Antibody Fv designs against a HigA-family antidote protein

The target was an addiction module antidote protein of the HigA family from Verrucomicrobiae, possibly a single domain of it.

Target sequence (residues carry no prefix): MNLKTNPAAGLIHDELEARGIAASRAAEGMHIPRSRLSDIFGGRKGVSVDTALRIERYLGISASLLMRLQADFDLSKATREKGAELKRTIKPLTV

Starting Fv (heavy chain H: and light chain L:, each numbered sequentially): VH: EVQLQQSGAEIVRSGASVKLSCAASGFTSNRLYIHWVKQRPEQGLEWIGWIYTFNGRTAYAPKFQGKATMTADTSSNTAYLQLSRLTSEDTAVYFCNGRMIIGGGGLISYWGQGTTLTVSS VL: DVLMTQTPLSLPVSLGDQASISCRSSQSLLDDEGNTFLEWYLQKPGQSPKLLIYKVSNRYSGVPDRFSGSGSGTDFTLKISRVEAEDLGVYYCFQTYDGTFTFGGGTKLEIK

Here is the predicted structure of the unmutated complex.
């Protein structure tokens, strides 16, 4: 999968929108800086485990689902950035 | 082929309680918000509240606090609206509306057929 | 609470006319990301409400392009460029801002 944008960020944004909750109000309710949500939505930060747990408490979105989506994004990005070098330098183990 | 199937018409005596149902099918996920909406005869629409079928969280309009209780059964994807201490003011059609945000800011919005509640004295 | 005021209460038209329905909110529906949380619904006689427009101006799937929404802040308009018989019914605006949800009082679109 070639993920150009973070699906965890998209899910959080969409769930806030479904409830009509402004990002600033959500950040206040989760006791996180307002900049953290804006950075997540803007692609500057990923969703950490701590943030995923706070979102689960506040919105009821599974923290496990958020972390799986974040991991999919991280793997997609890392494969694009490091994939060729890793293939060149690490040889598959022959059993 | 999203469907919201509501329970049948009810005639209930004043002072009693009633529980209405809204069964959702055909949605692609369990992240569905069910909104309940009241419409008295020849009158407008009133928002009662929503329930998130994923985890049972709710929000209520202030007017319906203490009157309405929403619950959900996640295994059957069915939402329930319980109305207590019924009066003639509760005689209305009750709609459920399933709402889901999809990627790119899109919206899925689908309505049940409505349930007519008549409160007799 | 956000109050939603619709005008007119009744709008008599002839088929083929333009129609314009106004909705005013008691506070801004604009969030800090630039989204405005205003929807339009049509309820035909004996039917459930149906979504026409979301986020002020986005037509819902299957809604004809003769329906258009506009406005900003607190003032919103639904326009129908050429009214057809299937457009008759009661139109509601609906706000979904900041964890609150409120319908306007409705505007009945009916034949003169």
């Amino acid at each position: 999968m070639n993920l150009k944008t973070n699906p965890a960020a998209g899910l959080i944004h969409d769930e806030l929108e479904a409830r009509g909750i402004a990002a600033s109000r959500a950040a206040e309710g989760m006791h996180i800086p307002r900049s953290r949500l804006s950075d997540i939505f803007g692609g500057r930060k990923g969703v950490s485990v701590d943030t995923a747990l706070r979102i689960e408490r506040y919105l009821g979105i599974s923290a496990s689902l958020l972390m799986r989506l974040q991991a999919d994004f991280d793997l997609s990005k890392a494969t694009r950035e490091k994939g060729a070098e890793l293939k060149r330098t690490i040889k598959p183990l022959t059993v | 082929e999203v469907q919201l199937q509501q329970s049948g018409a009810e005639i209930v005596r004043s002072g009693a309680s009633v529980k209405l149902s809204c069964a959702a099918s055909g949605f692609t996920s369990n992240r569905l918000y069910i909104h309940w909406v009241k419409q008295r005869p020849e009158q407008g629409l009133e928002w009662i509240g929503w329930i998130y079928t994923f985890n049972g969280r709710t929000a209520y309009a202030p007017k319906f606090q203490g009157k309405a209780t929403m619950t959900a059964d996640t295994s059957s994807n069915t939402a329930y609206l319980q109305l207590s201490r019924l009066t003639s003011e509760d005689t209305a059609v009750y709609f459920c509306n399933g709402r889901m945000i999809i990627g790119g800011g899109g919206l899925i919005s689908y309505w049940g057929q409505g349930t007519t509640l008549t409160v007799s004295s | 609470d956000v109050l939603m005021t619709q005008t007119p209460l009744s709008l008599p038209v002839s088929l083929g006319d333009q129609a314009s329905i106004s909705c005013r909110s008691s506070q801004s529906l604009l969030d800090d990301e630039g989204n405005t949380f205003l929807e339009w619904y049509l309820q035909k006689p004996g039917q459930s409400p149906k979504l026409l427009i979301y986020k002020v101006s986005n037509r819902y799937s299957g809604v004809p392009d003769r329906f258009s929404g506009s406005g900003s802040g607190t003032d919103f308009t639904l326009k129908i460029s050429r009214v057809e018989a299937e457009d008759l019914g009661v139109y509601y605006c609906f706000q979904t801002y900041d964890g609150t949800f409120t319908f306007g009082g409705g505007t009945k679109l009916e034949i003169k």

All structures and outcomes here were computed, not measured in an assay.

1. In the H:Y33R and L:G99D variant, predicted recognition of the target was far poorer than in the starting design. H:Y33 in CDR-H1 had hydrogen-bonded to E15 and R19 and rested against A18 and R19, while L:G99 in CDR-L3 had made a backbone hydrogen bond with G20. The variant could not be placed reliably on the target. An arginine beside R19 may have been repelled, but the changes were not tested separately. The starting design remained the current lead.

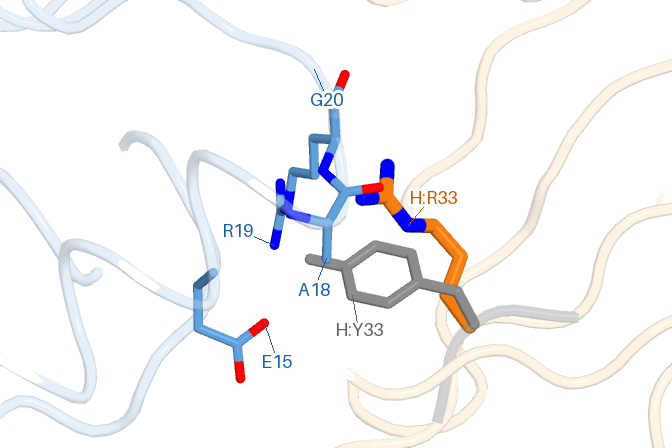
H:Y33R overlaid on the earlier pose near E15, A18, R19 and G20, with the old side chain gray, the new one orange and target residues blue. Only one of the repeated predictions is pictured each time, with dashes for its possible hydrogen bonds; the text follows the consensus of the predictions, so the two can differ.

2. Swapping in H:R57Q left the Fv a stronger predicted binder. In CDR-H2, H:R57 had hydrogen-bonded to the Y58 backbone, but its positive charge lay close to that of R19. The neutral glutamine hydrogen-bonded to R19 instead, so the gain probably came from replacing a repulsion with a polar partner. This design became the current lead.

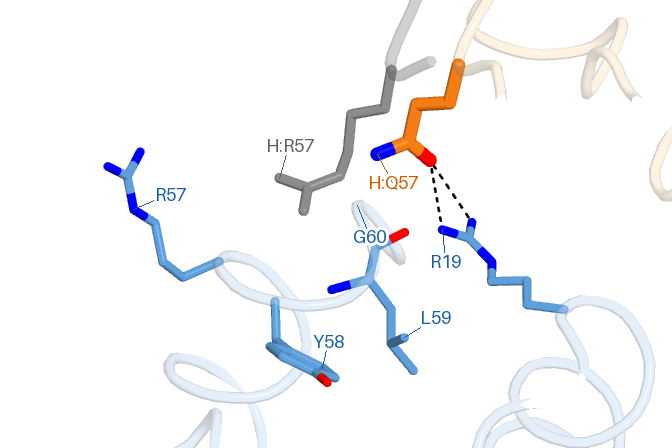
H:R57Q with target residues R19, Y58, L59 and G60.

3. H:W50Q with H:I101R sent predicted binding sharply down against the current lead. H:W50 in CDR-H2 had lain against R19, and H:I101 in CDR-H3 against D14, E17 and A18. No dependable pose emerged for the variant. Losing two hydrophobic packing surfaces at once could explain this, and neither change was kept.

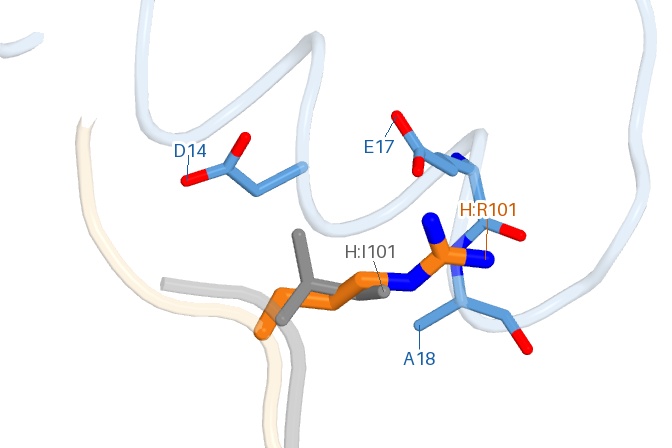
H:I101R overlaid on the earlier pose, with D14, E17 and A18.

4. Put simply, H:Q57R with L:Y97F made the Fv stick less tightly in the prediction. The restored arginine reached the L59 backbone but again put a positive charge beside R19. In CDR-L3, L:Y97 had packed against A22, whereas phenylalanine only grazed G20. H:R31 also lost its salt bridge with E15. Design 2 suggested that the arginine explained at least part of the decline. Both changes were dropped.

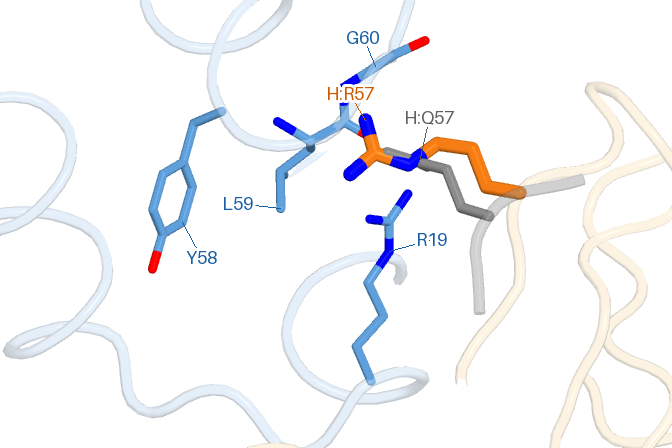
H:Q57R with R19, Y58, L59 and G60.

5. For L:T96I with L:F101Y, both in CDR-L3, binding was expected to fall. Position L:96 was marginal to the interface with either side chain. L:F101 had packed against R19, while tyrosine hydrogen-bonded to its backbone, and L:Y97 lost its contact with A22. The new bond may have been a poor trade for that packing, although other contacts were gained too. The current lead stayed.

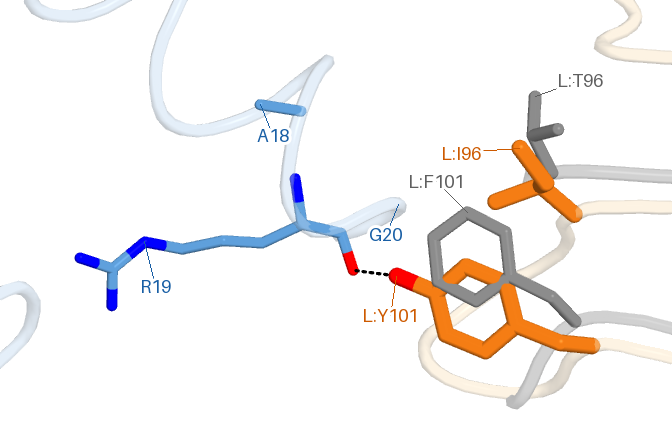
L:F101Y and L:T96I with A18, R19 and G20.

6. In the H:Y52L and L:F37Y variant, predicted recognition improved over the current lead. H:Y52 in CDR-H2 had by now only brushed E15 and R19, as did the leucine. Either ring at L:37 in CDR-L1 packed against E17. Nearby, H:R31 and H:Y33 gained packing on E15, but H:R31 left L11 and neared R19, and L:D32 lost its hydrogen bonds to S24. These mixed shifts did not clearly explain the gain. Both changes were carried forward.

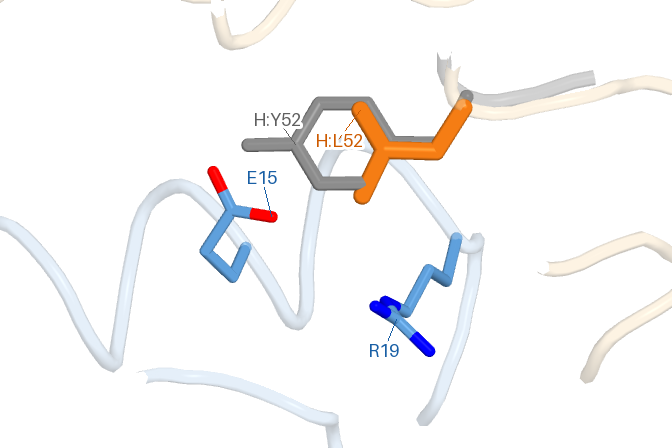
H:Y52L with E15 and R19.

7. Swapping in H:I101V left an about equally good predicted binder. Valine covered D14, E17 and A18 as isoleucine had, suggesting that a smaller β-branched side chain was enough for this patch of helix. The current lead kept isoleucine.

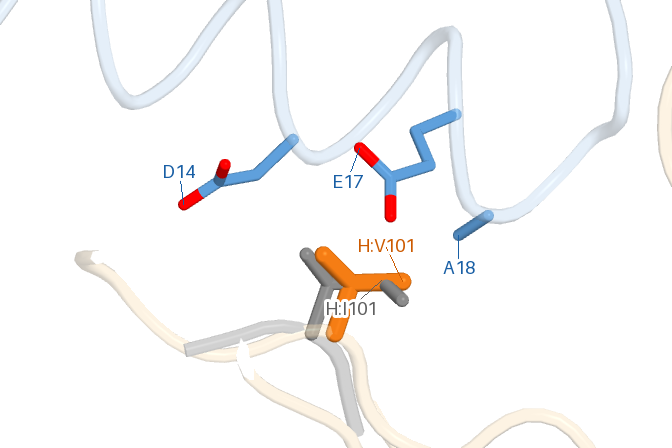
H:I101V with D14, E17 and A18.

8. With H:I102M, predicted binding was flat against the current lead. Both side chains at this CDR-H3 position only skimmed D14, so there was probably little to gain or lose. The change was not adopted.

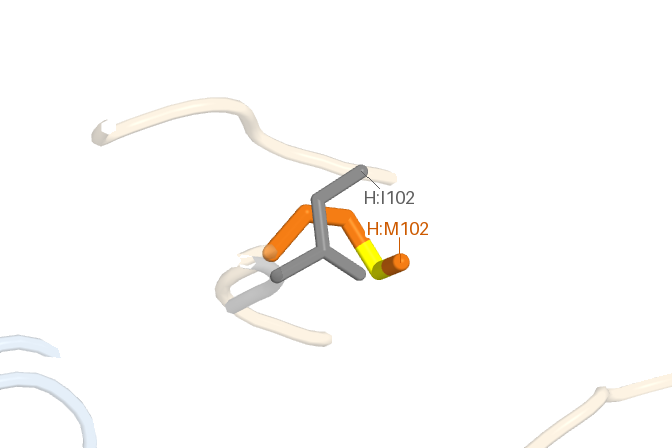
H:I102M, with no target residue close enough to be drawn.

9. H:I101L with L:V56A made the Fv hold the target less tightly in the prediction. Leucine still packed against D14, E17 and A18, and L:56 in CDR-L2 made no lasting target contact before or after. The contacts did not explain the loss. Leucine's different branching or weaker support for the light-chain loop could have contributed, and both changes were set aside.

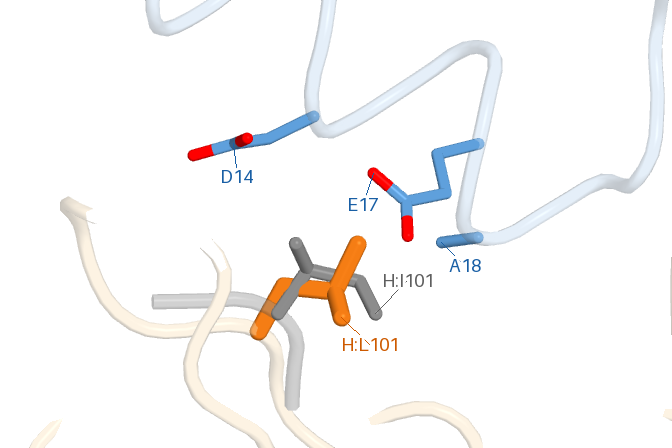
H:I101L with D14, E17 and A18.

10. For H:Y33L with L:Y97N, binding was expected to drop. H:Y33 had hydrogen-bonded to E15 and R19 and packed against both and A18. Leucine, lacking the ring and hydroxyl, retained only A18. Asparagine at L:97 gave up A22 and just reached G20. Either loss could have outweighed the contacts gained elsewhere, and both tyrosines stayed.

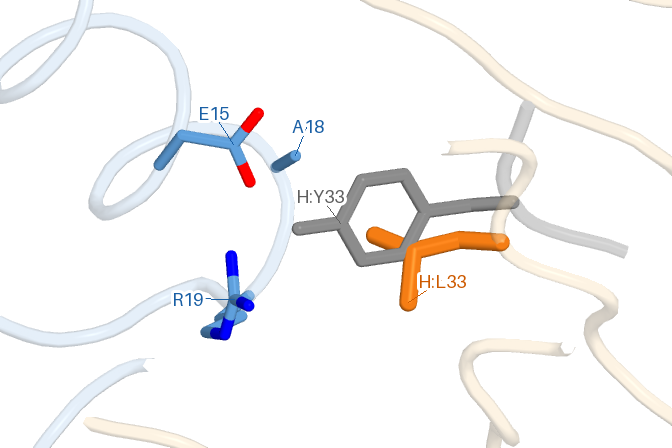
H:Y33L with E15, A18 and R19.

11. In the H:Q57M variant, predicted recognition was poorer than in the current lead. Methionine packed against R19 and L59 but gave up glutamine's hydrogen bond to R19. Together with the arginine result, this suggested that the position wanted a neutral hydrogen-bond acceptor, and that removing the charge was only part of glutamine's value. Glutamine was retained.

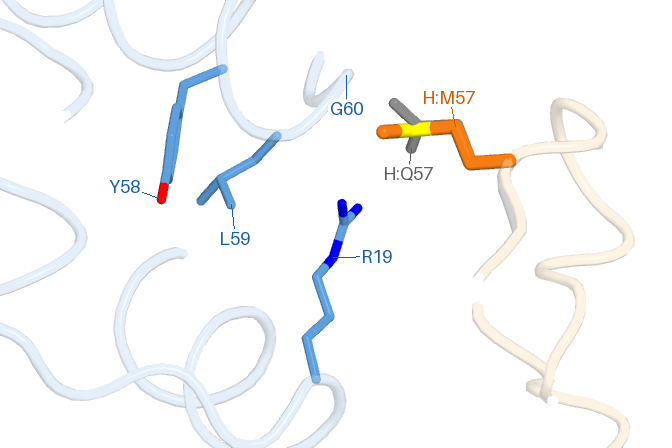
H:Q57M with R19, Y58, L59 and G60.

12. Swapping in L:Y37F and L:T100P left predicted binding about as strong as before. Phenylalanine packed against E17 as tyrosine had, and L:100 in CDR-L3 had no regular target contact in either form. Unless the two effects cancelled, the L:37 hydroxyl mattered little. The current lead was unchanged.

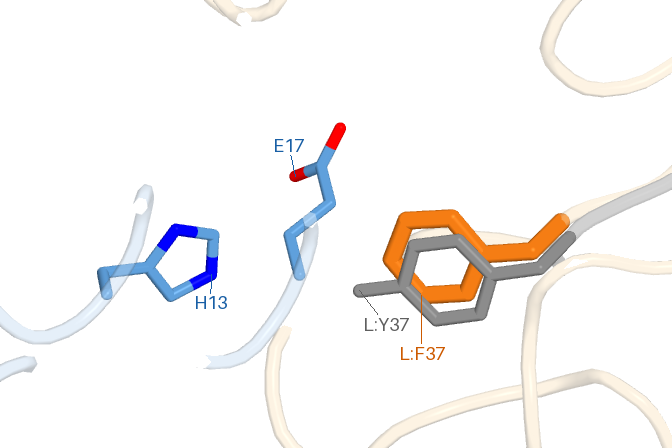
L:Y37F with target residues H13 and E17.

13. H:G104Y with L:G99L took predicted binding up against the current lead. H:G104 in CDR-H3 had made no stable contact. Tyrosine packed against G10 and H13 and hydrogen-bonded to the F41 backbone, while the backbones of H:G103, H:Y104 and H:G105 all bonded to D14. L:L99 kept the backbone bond with G20 and added packing against R25. Both side chains appeared to cover unused surface, and the pair entered the current lead.

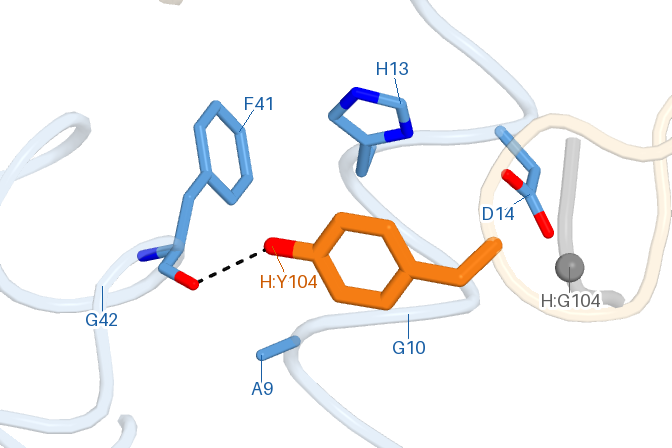
H:G104Y with G10, H13, D14 and F41.

14. H:I101K with L:E33Y made the Fv stick far less tightly in the prediction. Lysine kept only D14 of isoleucine's three partners. In CDR-L1, L:E33 had touched F41, and tyrosine added H13. The pose shifted, H:Y104 lost G10 and H13, and H:G103 lost its bond to D14. Lysine may have fitted poorly despite the nearby acids, or the new ring may have competed with H:Y104 for H13. Neither was kept.

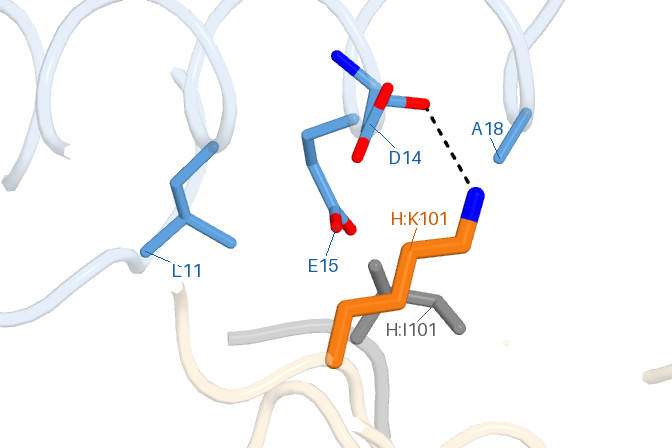
H:I101K with L11, D14, E15 and A18, the old binder overlaid on the new pose.

15. For L:D32T with L:D98Y, binding was expected to fall steeply. L:D32 in CDR-L1 had formed a salt bridge with R34, and L:D98 in CDR-L3 another with R25, plus a backbone bond with G20. Threonine made no persistent contact, tyrosine only grazed G20, and CDR-H3 lost some contacts too. Removing both negative partners of these arginines was the likely cause, though their shares were unknown. The aspartates stayed.

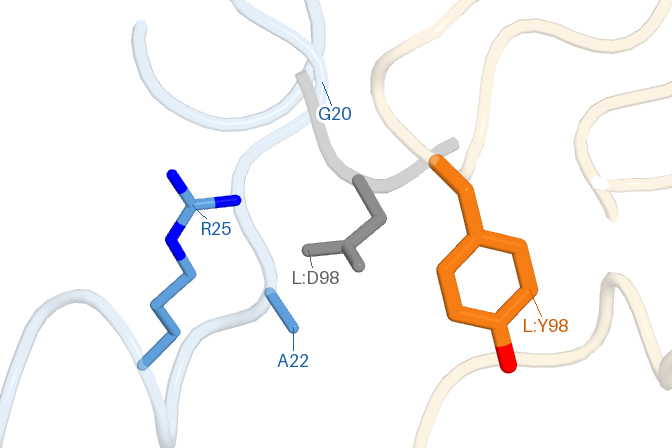
L:D98Y with G20, A22 and R25.

16. In the H:Y104G and L:Y37F variant, predicted recognition was far poorer than in the current lead. Glycine lost all of the tyrosine's contacts, the flanking backbone bonds to D14 disappeared, and the L:D32 salt bridge with R34 broke. L:F37 still packed against E17. Since L:Y37F had been tolerated in design 12, the loss pointed mainly to H:Y104, which probably anchored its glycine-rich loop. Both changes were discarded.

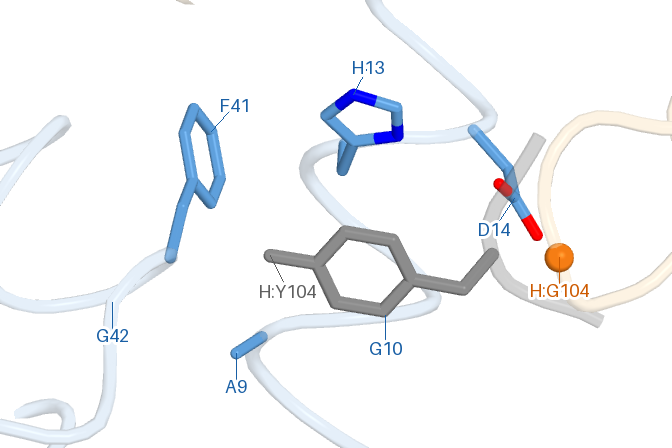
H:Y104G with G10, H13, D14 and F41.

17. Swapping in H:W50E and L:T96H left a much weaker predicted binder. Tryptophan had packed against R19, but glutamate only brushed A18 and R19 and formed no salt bridge. Histidine at L:96 remained peripheral, near E17 and A18. The pose moved, and H:I101 slid from E17 and A18 to E15. An opposite charge apparently could not replace the broad ring, although the histidine may also have disturbed the fit. The current lead stood.

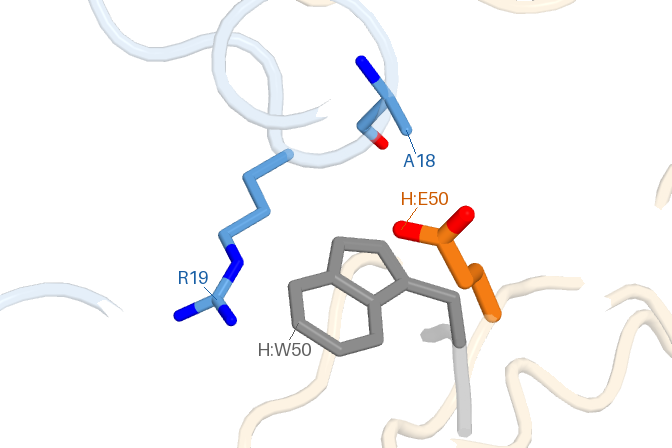
H:W50E with A18 and R19.

18. With H:T53I and H:G106K, predicted binding was up against the current lead. Neither H:53 in CDR-H2 nor H:106 in CDR-H3 made a sustained target contact before or after, though H:R31 gained a salt bridge with D14. Any benefit was presumably indirect, perhaps through loop shape or added positive charge near an acidic helix. Both changes were carried forward.

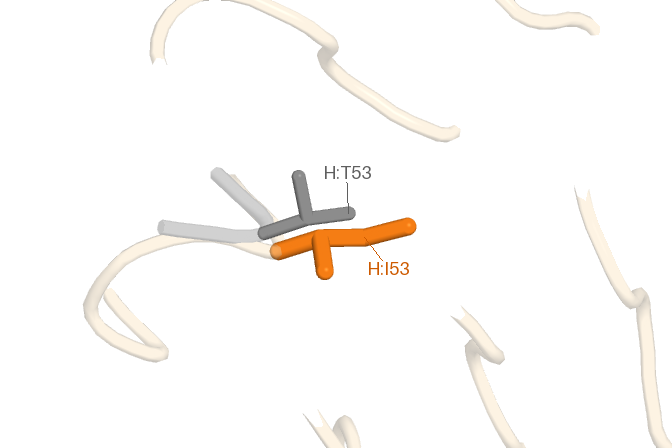
H:T53I, with no target residue close enough to be drawn.

Design 18 was the best overall and was predicted to bind far better than the start, with a confidently modelled interface. It carried H:Y52L, H:T53I, H:R57Q, H:G104Y, H:G106K, L:F37Y and L:G99L.

Final Fv: VH: EVQLQQSGAEIVRSGASVKLSCAASGFTSNRLYIHWVKQRPEQGLEWIGWILIFNGQTAYAPKFQGKATMTADTSSNTAYLQLSRLTSEDTAVYFCNGRMIIGYGKLISYWGQGTTLTVSS VL: DVLMTQTPLSLPVSLGDQASISCRSSQSLLDDEGNTYLEWYLQKPGQSPKLLIYKVSNRYSGVPDRFSGSGSGTDFTLKISRVEAEDLGVYYCFQTYDLTFTFGGGTKLEIK

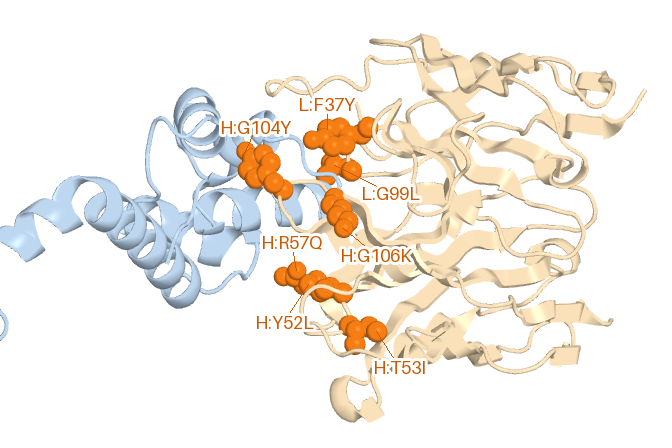
The final complex, with the target pale blue, the binder pale orange and side chains that differ from the start as orange spheres.

The predictions favored a binder that covered the target helix from G10 to R19 and the turn after it. Around R19 they favored aromatic side chains at H:Y33, H:W50 and L:F101, and a neutral hydrogen-bond partner at H:Q57. They favored isoleucine or valine at H:101 against D14, E17 and A18, and tyrosine at H:104 against G10 and H13, with the loop backbone bonded to D14. Either phenylalanine or tyrosine served at L:37, while L:Y97 and L:L99 supplied packing on A22 and R25. Complementary charges completed the modelled interface: H:R31 with D14 and E15, L:K55 with E17, L:D32 with R34, and L:D98 with R25.

The predictions disfavored positive charge next to R19, methionine at H:57, long basic side chains at H:101, loss of the rings at H:33, H:50 or H:104, and removal of both light-chain aspartates. Apart from H:57 and the valine at H:101, these preferences rested on paired changes or modelled contacts, so they were less certain for any single position.